User: An exposed phenylalanine sits among lysines and arginines on the strands of FapR, a transcription factor from Bacillota. I want to understand how a helical minibinder fits there.

The target is: MTRESVNKIKRQRNLTRLLESDPFLTDEDLAHILKVSVQTIRLDRMELKIPELKERLKNVARGAGLQLRTLSGEELVGELVDLDVGKSGMSILTVTPAMTLSKTRIVRGHHLFAQANSLAVAVIDAEAALTGIARVNFKRPVYRGEKVLAKAVIKIKKGNKYMVKVTSYVKDEVVFLGRFLIFAVPGEVIPR

The starting binder is: SKFDEFFQEILNMMLNMLPGDGEQAKFSRKSFQELADGPKDDDLEAILAFQIEDDDRYGLSKEEKDEVIDLVIKEVKEFLKNN

Predicted complex (target, then binder):
Amino acid sequence: MTRESVNKIKRQRNLTRLLESDPFLTDEDLAHILKVSVQTIRLDRMELKIPELKERLKNVARGAGLQLRTLSGEELVGELVDLDVGKSGMSILTVTPAMTLSKTRIVRGHHLFAQANSLAVAVIDAEAALTGIARVNFKRPVYRGEKVLAKAVIKIKKGNKYMVKVTSYVKDEVVFLGRFLIFAVPGEVIPR
Amino acid sequence: SKFDEFFQEILNMMLNMLPGDGEQAKFSRKSFQELADGPKDDDLEAILAFQIEDDDRYGLSKEEKDEVIDLVIKEVKEFLKNN
Repeated sequence: MTRESVNKIKRQRNLTRLLESDPFLTDEDLAHILKVSVQTIRLDRMELKIPELKERLKNVARGAGLQLRTLSGEELVGELVDLDVGKSGMSILTVTPAMTLSKTRIVRGHHLFAQANSLAVAVIDAEAALTGIARVNFKRPVYRGEKVLAKAVIKIKKGNKYMVKVTSYVKDEVVFLGRFLIFAVPGEVIPR
Repeated sequence: SKFDEFFQEILNMMLNMLPGDGEQAKFSRKSFQELADGPKDDDLEAILAFQIEDDDRYGLSKEEKDEVIDLVIKEVKEFLKNN
């Protein structure tokens, strides 16, 4: 076994460990962390049979989606990436050209609201949920191509009332904040 | 004043869910009545504090925000008592 073979084995173990703890690391992120080229990372992923970021996101979303109670995965705006029903959840929205104003490349605010509100509903441990109050702050413009990570946390639960805080980030910067009062309802609340 | 403007906004936020004969309004009134009838007003206070804790648009101190919360709770309870 050569020195280069040992270094490769160590690098590939580290790559696997990094992706197990944070499956959202890009090839560029991994290359920076492991101090190799992006091409080396891609070759390592191919040898280890580690899918591209898009597919890794789909796999995480599929697992989280099986836990949804209040809505289907198709009713969530964005991609669900973590869910602890009754406690918290996370989703990612990639801002496409269709979501933006053409002149400014700024996302239309209702996409950020829809991501946040649907995630707030998704974390509720009930058959159905109704949004009663939403108070939102748009902290800065979000531009075409940015990825918005929304984190929902149930802060207060009182009977059927849930106070859900959704904080949305681009990288490390807060771009949106929502505070939702959501009512959990029984599955048979409204016949017809 | 800024205090009065904020108070009116938060009061309207709460009261806009309660009046009416629709099923959503009845459900909201029942849900808030359960909080108002509970052993402690702390639950209504916590919900309101959660809603306003980072609202700095009016330049109010924490003490002024707490006073707004107390006044809003009083008005909501009066509405529920009379409706």

Reply: That residue is the target's Phe183, which shares a hydrophobic patch with Ile133, Met163 and Leu181. The binder has 83 residues, so any higher number belongs to FapR. All structures and outcomes here are computed, not measured. Each step is compared with the baseline, the best design up to that point.

User: What does S28R/Q51M do, in helices 2 and 3?

Reply: Predicted affinity rises, and the pair becomes the baseline. Ser28 only grazes the target's Phe183, whereas the longer Arg28 lies against it. Met51 keeps Gln51's contact and backbone hydrogen bond with Arg135 and also reaches Ile133. Both edits plausibly cover more hydrophobic surface, so neither can take the credit alone.

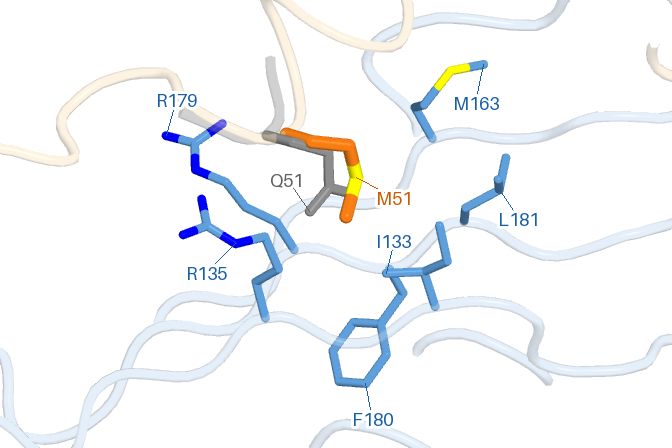
Q51M near the target's Ile133, Arg135 and Leu181, with the old side chain gray, the new one orange and target residues blue. These views use one predicted model apiece and draw its polar contacts as dashes; some don't hold up in repeat predictions, and the text doesn't count them.

User: What about F6D/E9D in helix 1?

Reply: It is far inferior by the score, and the binder can no longer be placed reliably. In the baseline, Glu9 forms a salt bridge with Arg135, which a shorter aspartate may struggle to reach. Phe6 has no lasting contact with FapR, so a charge there might instead disturb the binder's own fold.

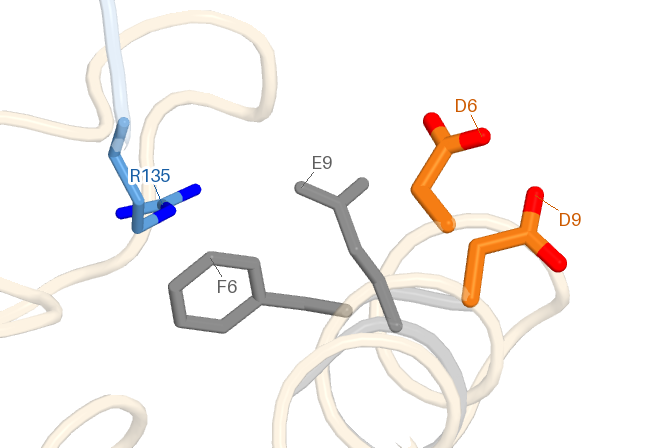
F6D/E9D laid onto the earlier design's pose, with the target's Arg135.

User: And A36S/D66L, in a loop and helix 4?

Reply: This variant is superior by the score and is carried forward. Neither position engages the target before or after. Elsewhere, helix 2 picks up Pro191 and Arg192, while some contacts go, including Asp43's salt bridge to Lys158. These shifts offer no clear explanation.

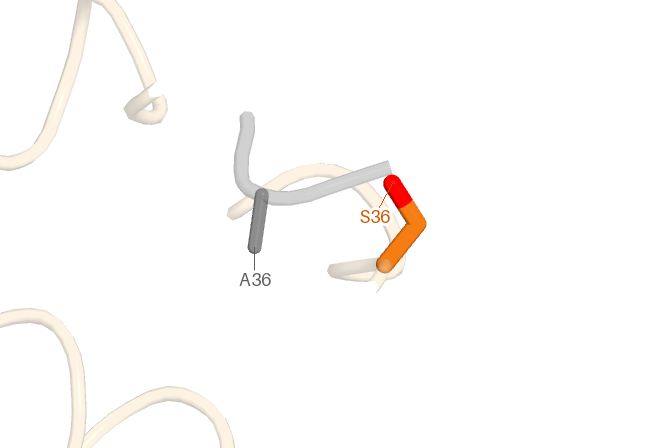
A36S, with the old binder laid onto the new pose and no target residue near enough to draw.

User: How does P19E/Q24A fare, in a loop and helix 2?

Reply: Predicted affinity rises sharply, making this the new baseline. Position 19 stays clear of FapR, and Ala24 gives up Gln24's contacts with Pro191 and Arg192. Meanwhile, Phe27 trades Phe183 for Pro186, and Asp37 gains a hydrogen bond to the backbone of Gly159. The benefit may be indirect, perhaps because alanine favors a helix and the binder seats differently.

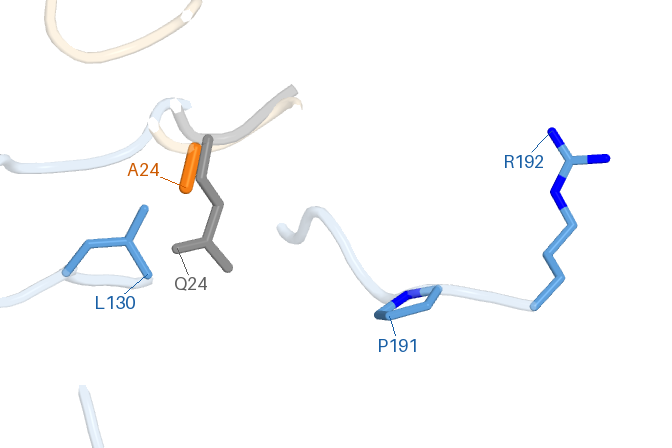
Q24A with the target's Leu130, Pro191 and Arg192.

User: What happens with M17S/S36D, in helix 1 and a loop?

Reply: Predicted affinity falls. Met17 spans Gly132, Ile133 and Phe183, but the small, polar serine retains only Ile133. Asp36 loses just a glancing touch on Lys161, so the uncovered hydrophobic surface is the likelier cause.

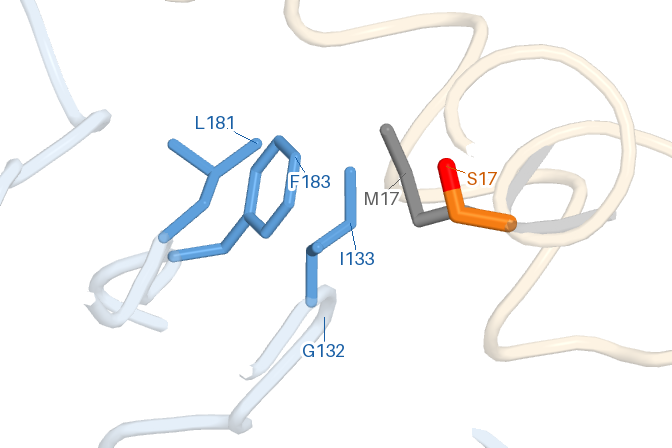
M17S beside the target's Gly132, Ile133 and Phe183.

User: Suppose the step is M51W/E53Q, in helix 3 and the following loop.

Reply: The result is far inferior by the score. Trp51 reaches Ala134 and Met163 but loses Met51's contacts with Phe180 and Leu181, along with the backbone hydrogen bond to Arg135. Neutral Gln53 drops Glu53's salt bridge to Arg179, and Glu9's bridge to Arg135 also goes. Excess bulk and lost charge could both contribute.

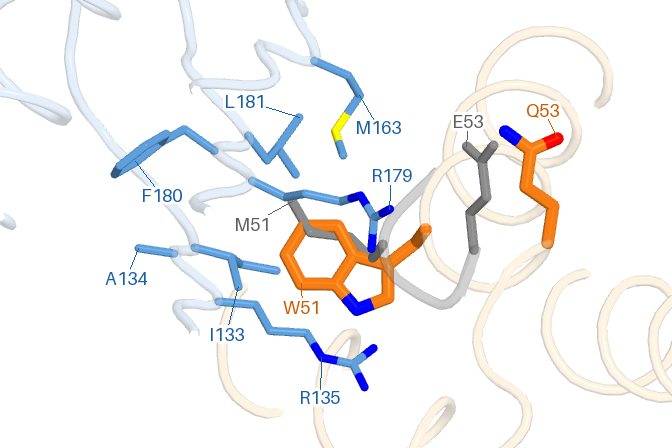
M51W/E53Q among the target's Ile133, Arg135, Arg179 and Leu181.

User: What comes of F32D/R57K, in helix 2 and a loop?

Reply: Predicted affinity falls steeply. Phe32 rests against Lys161 and Phe183, while Asp32 holds neither, and neighboring Ser31 loses its backbone hydrogen bond to Lys161. Lys57 no longer puts a like charge near Arg135, which should if anything help. That points to the lost aromatic ring, though the edits are not separated.

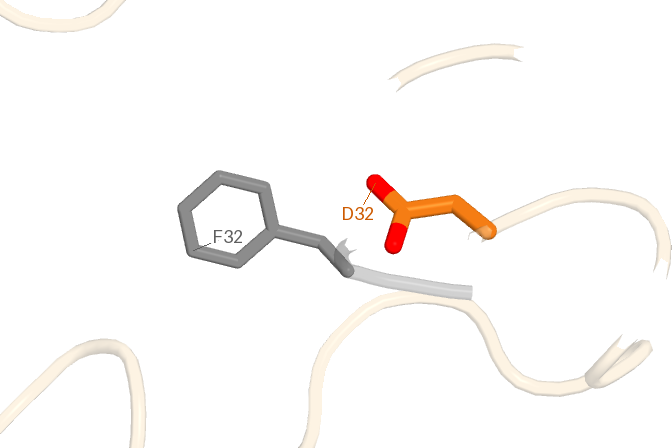
F32D, with the old binder laid onto the new pose and no target residue within drawing range.

User: How about D43A/F50M, both in helix 3?

Reply: By the score, it is far inferior. Ala43 still touches Lys158 but cannot form the salt bridge that Asp43 makes with Lys161 in this baseline. Phe50 lies across Lys155, Met163, Val164, Lys165 and Arg179, whereas Met50 touches Lys155 and Ile156 and keeps the backbone hydrogen bond to Arg179. A flexible chain seems a poor substitute for a broad ring.

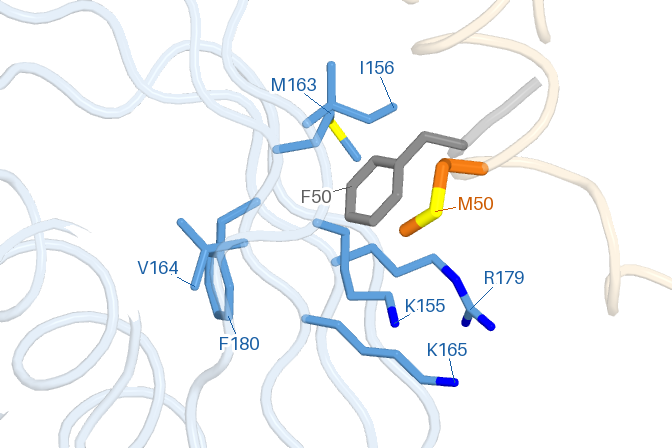
F50M with the target's Lys155, Ile156, Met163, Lys165 and Arg179.

User: And F27M/D43G, in helices 2 and 3?

Reply: This pair is inferior by the score. Met27 keeps Val185 but exchanges Pro186 for Phe183. Gly43 hardly reaches Lys158 and loses the salt bridge to Lys161. Glycine also tends to loosen a helix, which may add to the cost.

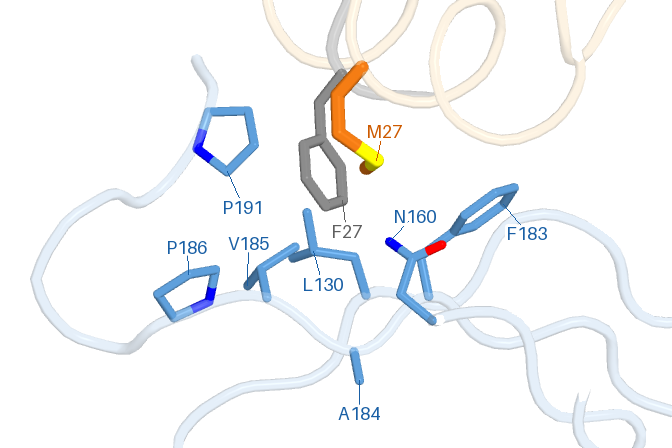
F27M near the target's Phe183, Val185 and Pro186.

User: What does D43Q/F50D do in helix 3?

Reply: Predicted affinity falls. Gln43 stays against Lys158 and Lys161, with a hydrogen bond replacing the salt bridge. Asp50 gains a salt bridge to Arg179 but loses the ring's contacts with Met163, Val164 and Lys165. The polar bonds may explain why the loss is milder than with D43A/F50M.

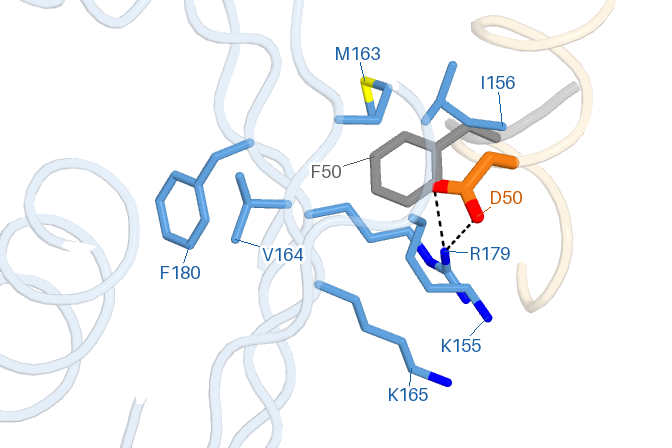
F50D with the target's Lys155, Met163, Lys165 and Arg179.

User: What about F27Y/M51F, in helices 2 and 3?

Reply: Predicted affinity is about unchanged, so the baseline stays. Tyr27 keeps Val185 and Pro186 and adds hydrogen bonds to Asn160 and the backbone of Ala184. Phe51 covers the same residues as Met51 but lacks its backbone hydrogen bond to Arg135. The edits may each be neutral, or they may offset one another.

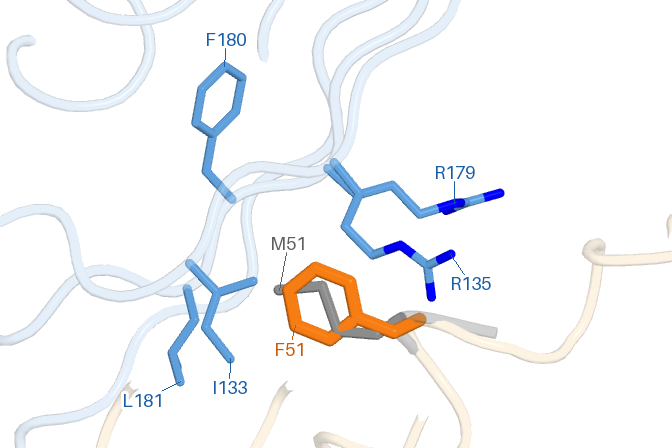
M51F among the target's Ile133, Arg135, Arg179, Phe180 and Leu181.

User: And the loop edits E19K/D56T?

Reply: The variant is roughly level by the score and is not adopted. Neither position holds on to FapR in either form. Even reversing the charge at 19 makes no evident difference, which suggests that step 4's gain does not depend on a negative charge there.

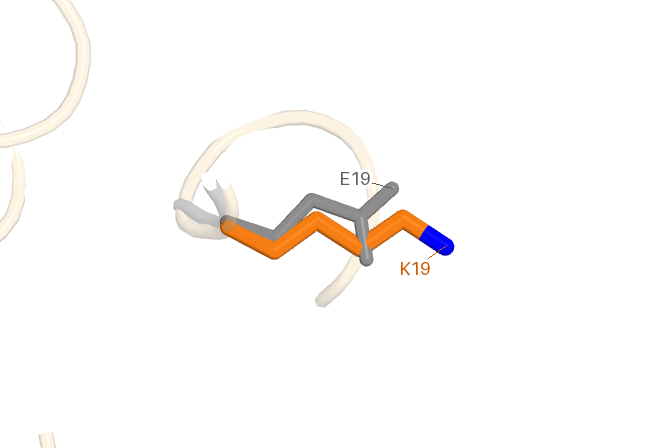
E19K, with no target residue close enough to appear.

User: How does F50L/E53D turn out, in helix 3 and the following loop?

Reply: There is a large fall in predicted affinity. Asp53 preserves the salt bridge to Arg179 but not Glu53's packing against it. Leu50, like methionine and aspartate there, touches Lys155 and Ile156 and loses Met163, Val164 and Lys165. That shared pattern suggests the ring's shape matters beyond its hydrophobicity, although each replacement comes with a second edit.

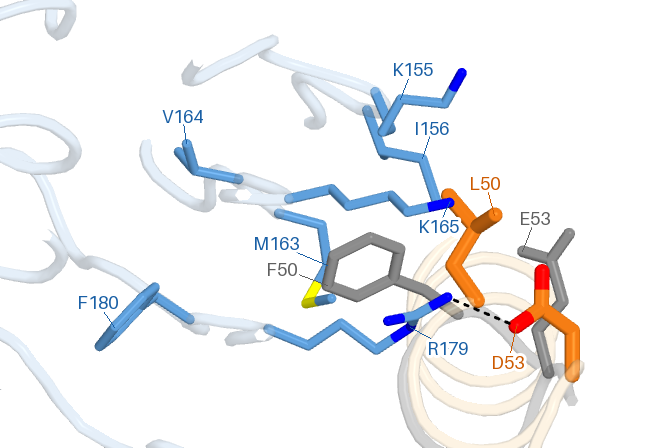
F50L/E53D beside the target's Lys155, Met163, Lys165 and Arg179.

User: What follows from L35S/I47F, in a loop and helix 3?

Reply: It is inferior by the score. Ser35 loses Leu35's contact with Asn160 and its backbone hydrogen bond to Lys161, and Asp37 lets go of Gly159. Phe47 keeps Ile47's contacts with Met163 and Leu181 and adds Ile133. The extra coverage apparently fails to make up for the looser loop, or the ring is itself too bulky.

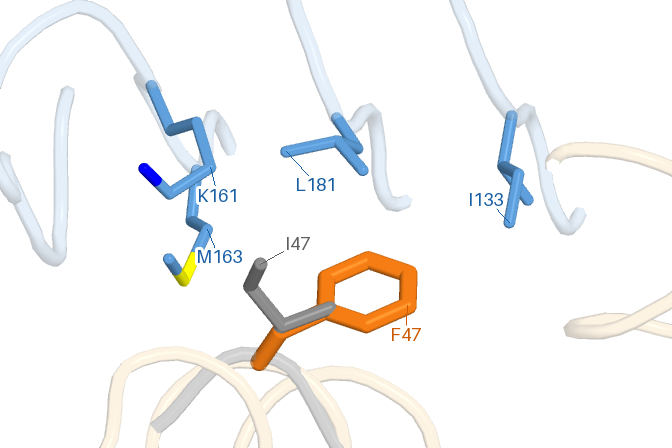
I47F with the target's Ile133, Lys161, Met163 and Leu181.

User: And I47L/D55I, in helix 3 and a loop?

Reply: Predicted affinity falls. Leu47 meets Met163 and Leu181 just as isoleucine does. Ile55 leans on Arg135 but cannot form Asp55's salt bridge, and Glu9's bridge disappears too, although Asp54 gains one. Disturbed charge pairing around Arg135 is a plausible cause.

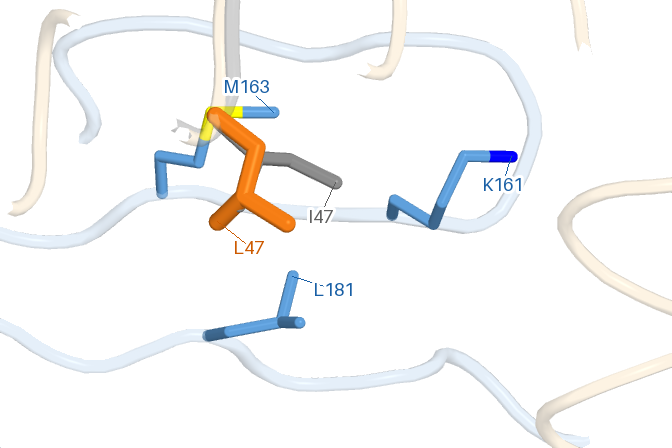
I47L near the target's Lys161, Met163 and Leu181.

User: What does E9D/D37R do, in helix 1 and a loop?

Reply: The score rates it inferior. Asp9 only brushes Arg135, losing the salt bridge. Arg37 gives up the hydrogen bond to Gly159's backbone and adds positive charge near a lysine-rich stretch of FapR. Since the binder still finds its place with Asp9, the disruption in step 2 probably involves F6D.

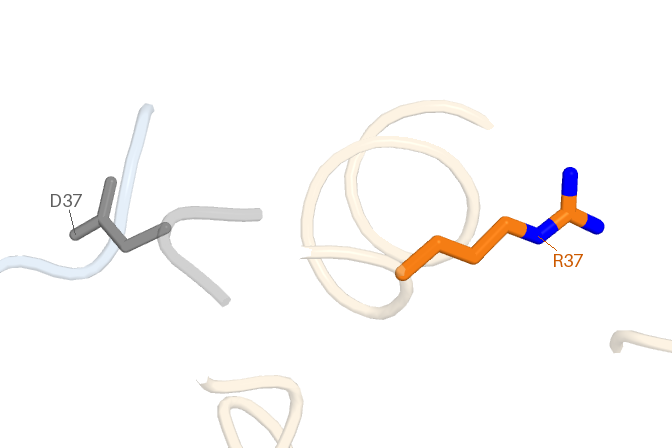
D37R, with the old binder laid onto the new pose and no target residue near enough to show.

User: How about M13Q/M17F in helix 1?

Reply: Predicted affinity falls a long way. Gln13 hydrogen-bonds to Arg135 but loses Met13's packing against that residue and Ile133. Phe17 touches the same residues as Met17, yet Arg28 comes away from Phe183. Added polarity at 13, a rigid ring at 17, or both may spoil the fit.

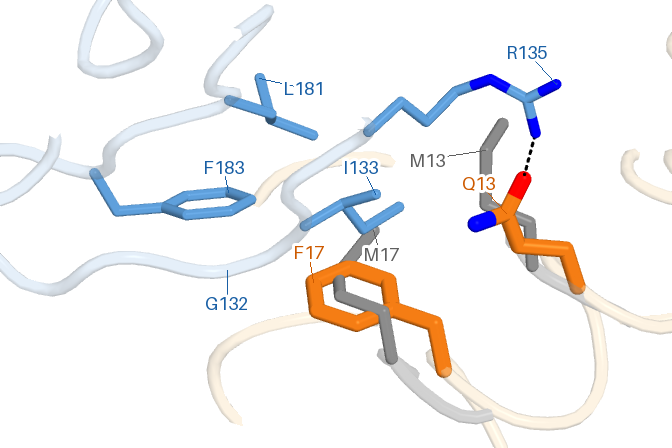
M13Q/M17F beside the target's Gly132, Ile133, Arg135 and Phe183.

User: And S31V/M51F, in helices 2 and 3?

Reply: It is far inferior by the score, and no dependable binding arrangement emerges. In the baseline, Ser31 touches Phe183 and hydrogen-bonds to Asn160 and, through a backbone bond, to Lys161. Valine has no hydroxyl and is branched, so it may not fit. Because Phe51 is tolerated alongside Tyr27, suspicion falls mainly on Val31.

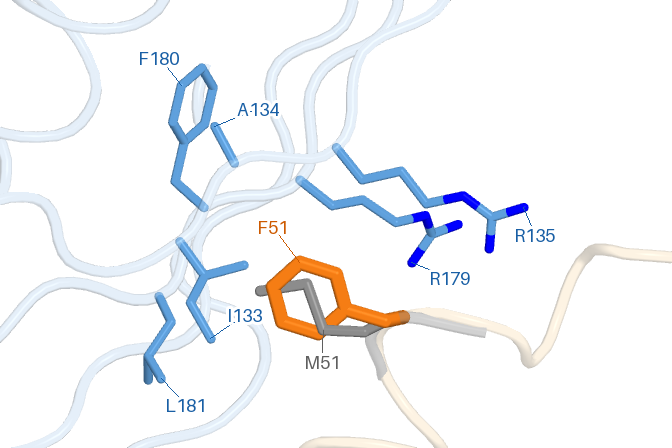
M51F with the target's Ile133, Arg135, Arg179 and Leu181.

User: Which design comes out best overall?

Reply: The baseline from step 4, carrying P19E/Q24A/S28R/A36S/Q51M/D66L. It is far superior to the start by the score, and its interface is predicted with confidence, though real binding remains unknown.

Its sequence is: SKFDEFFQEILNMMLNMLEGDGEAAKFRRKSFQELSDGPKDDDLEAILAFMIEDDDRYGLSKEEKLEVIDLVIKEVKEFLKNN

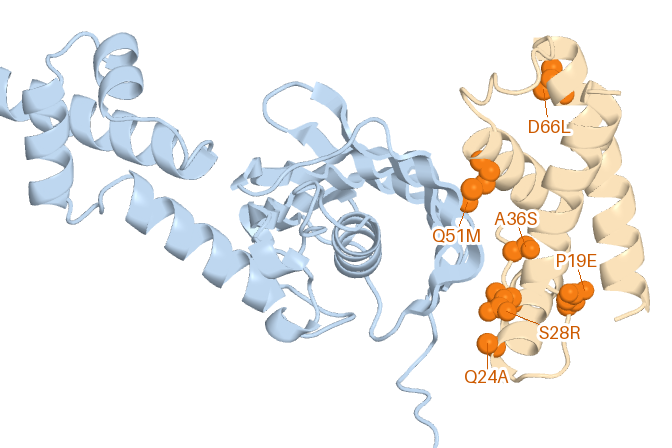
The whole final complex, with the target pale blue, the binder pale orange and side chains that differ from the start as orange spheres.

User: So what does this target want from a binder?

Reply: The predictions favor a hydrophobic center with acidic and polar edges, bearing in mind that every edit comes paired with another. Met13, Met17 and Met51 cover the region around Ile133, and Ile47 meets Met163 and Leu181. Phe32 and the long Arg28 cover Phe183. Position 50 appears to need a broad ring, while 27 accepts phenylalanine or tyrosine against Val185 and Pro186.

At the edges, they favor Glu9 and Asp55 facing Arg135, Glu53 and Asp54 facing Arg179, and Asp43 facing Lys161. A small, hydrogen-bonding Ser31, together with Leu35 and Asp37, holds the target from Gly159 to Lys161.

They disfavor polar replacements at 13, 17, 32 and 35, smaller side chains at 50, and shortening or neutralizing the edge acids. Tryptophan at 51, valine at 31 and a charge at 6 also look risky. Positions away from the interface deserve attention too, since some predicted gains come from edits that make no new contact themselves.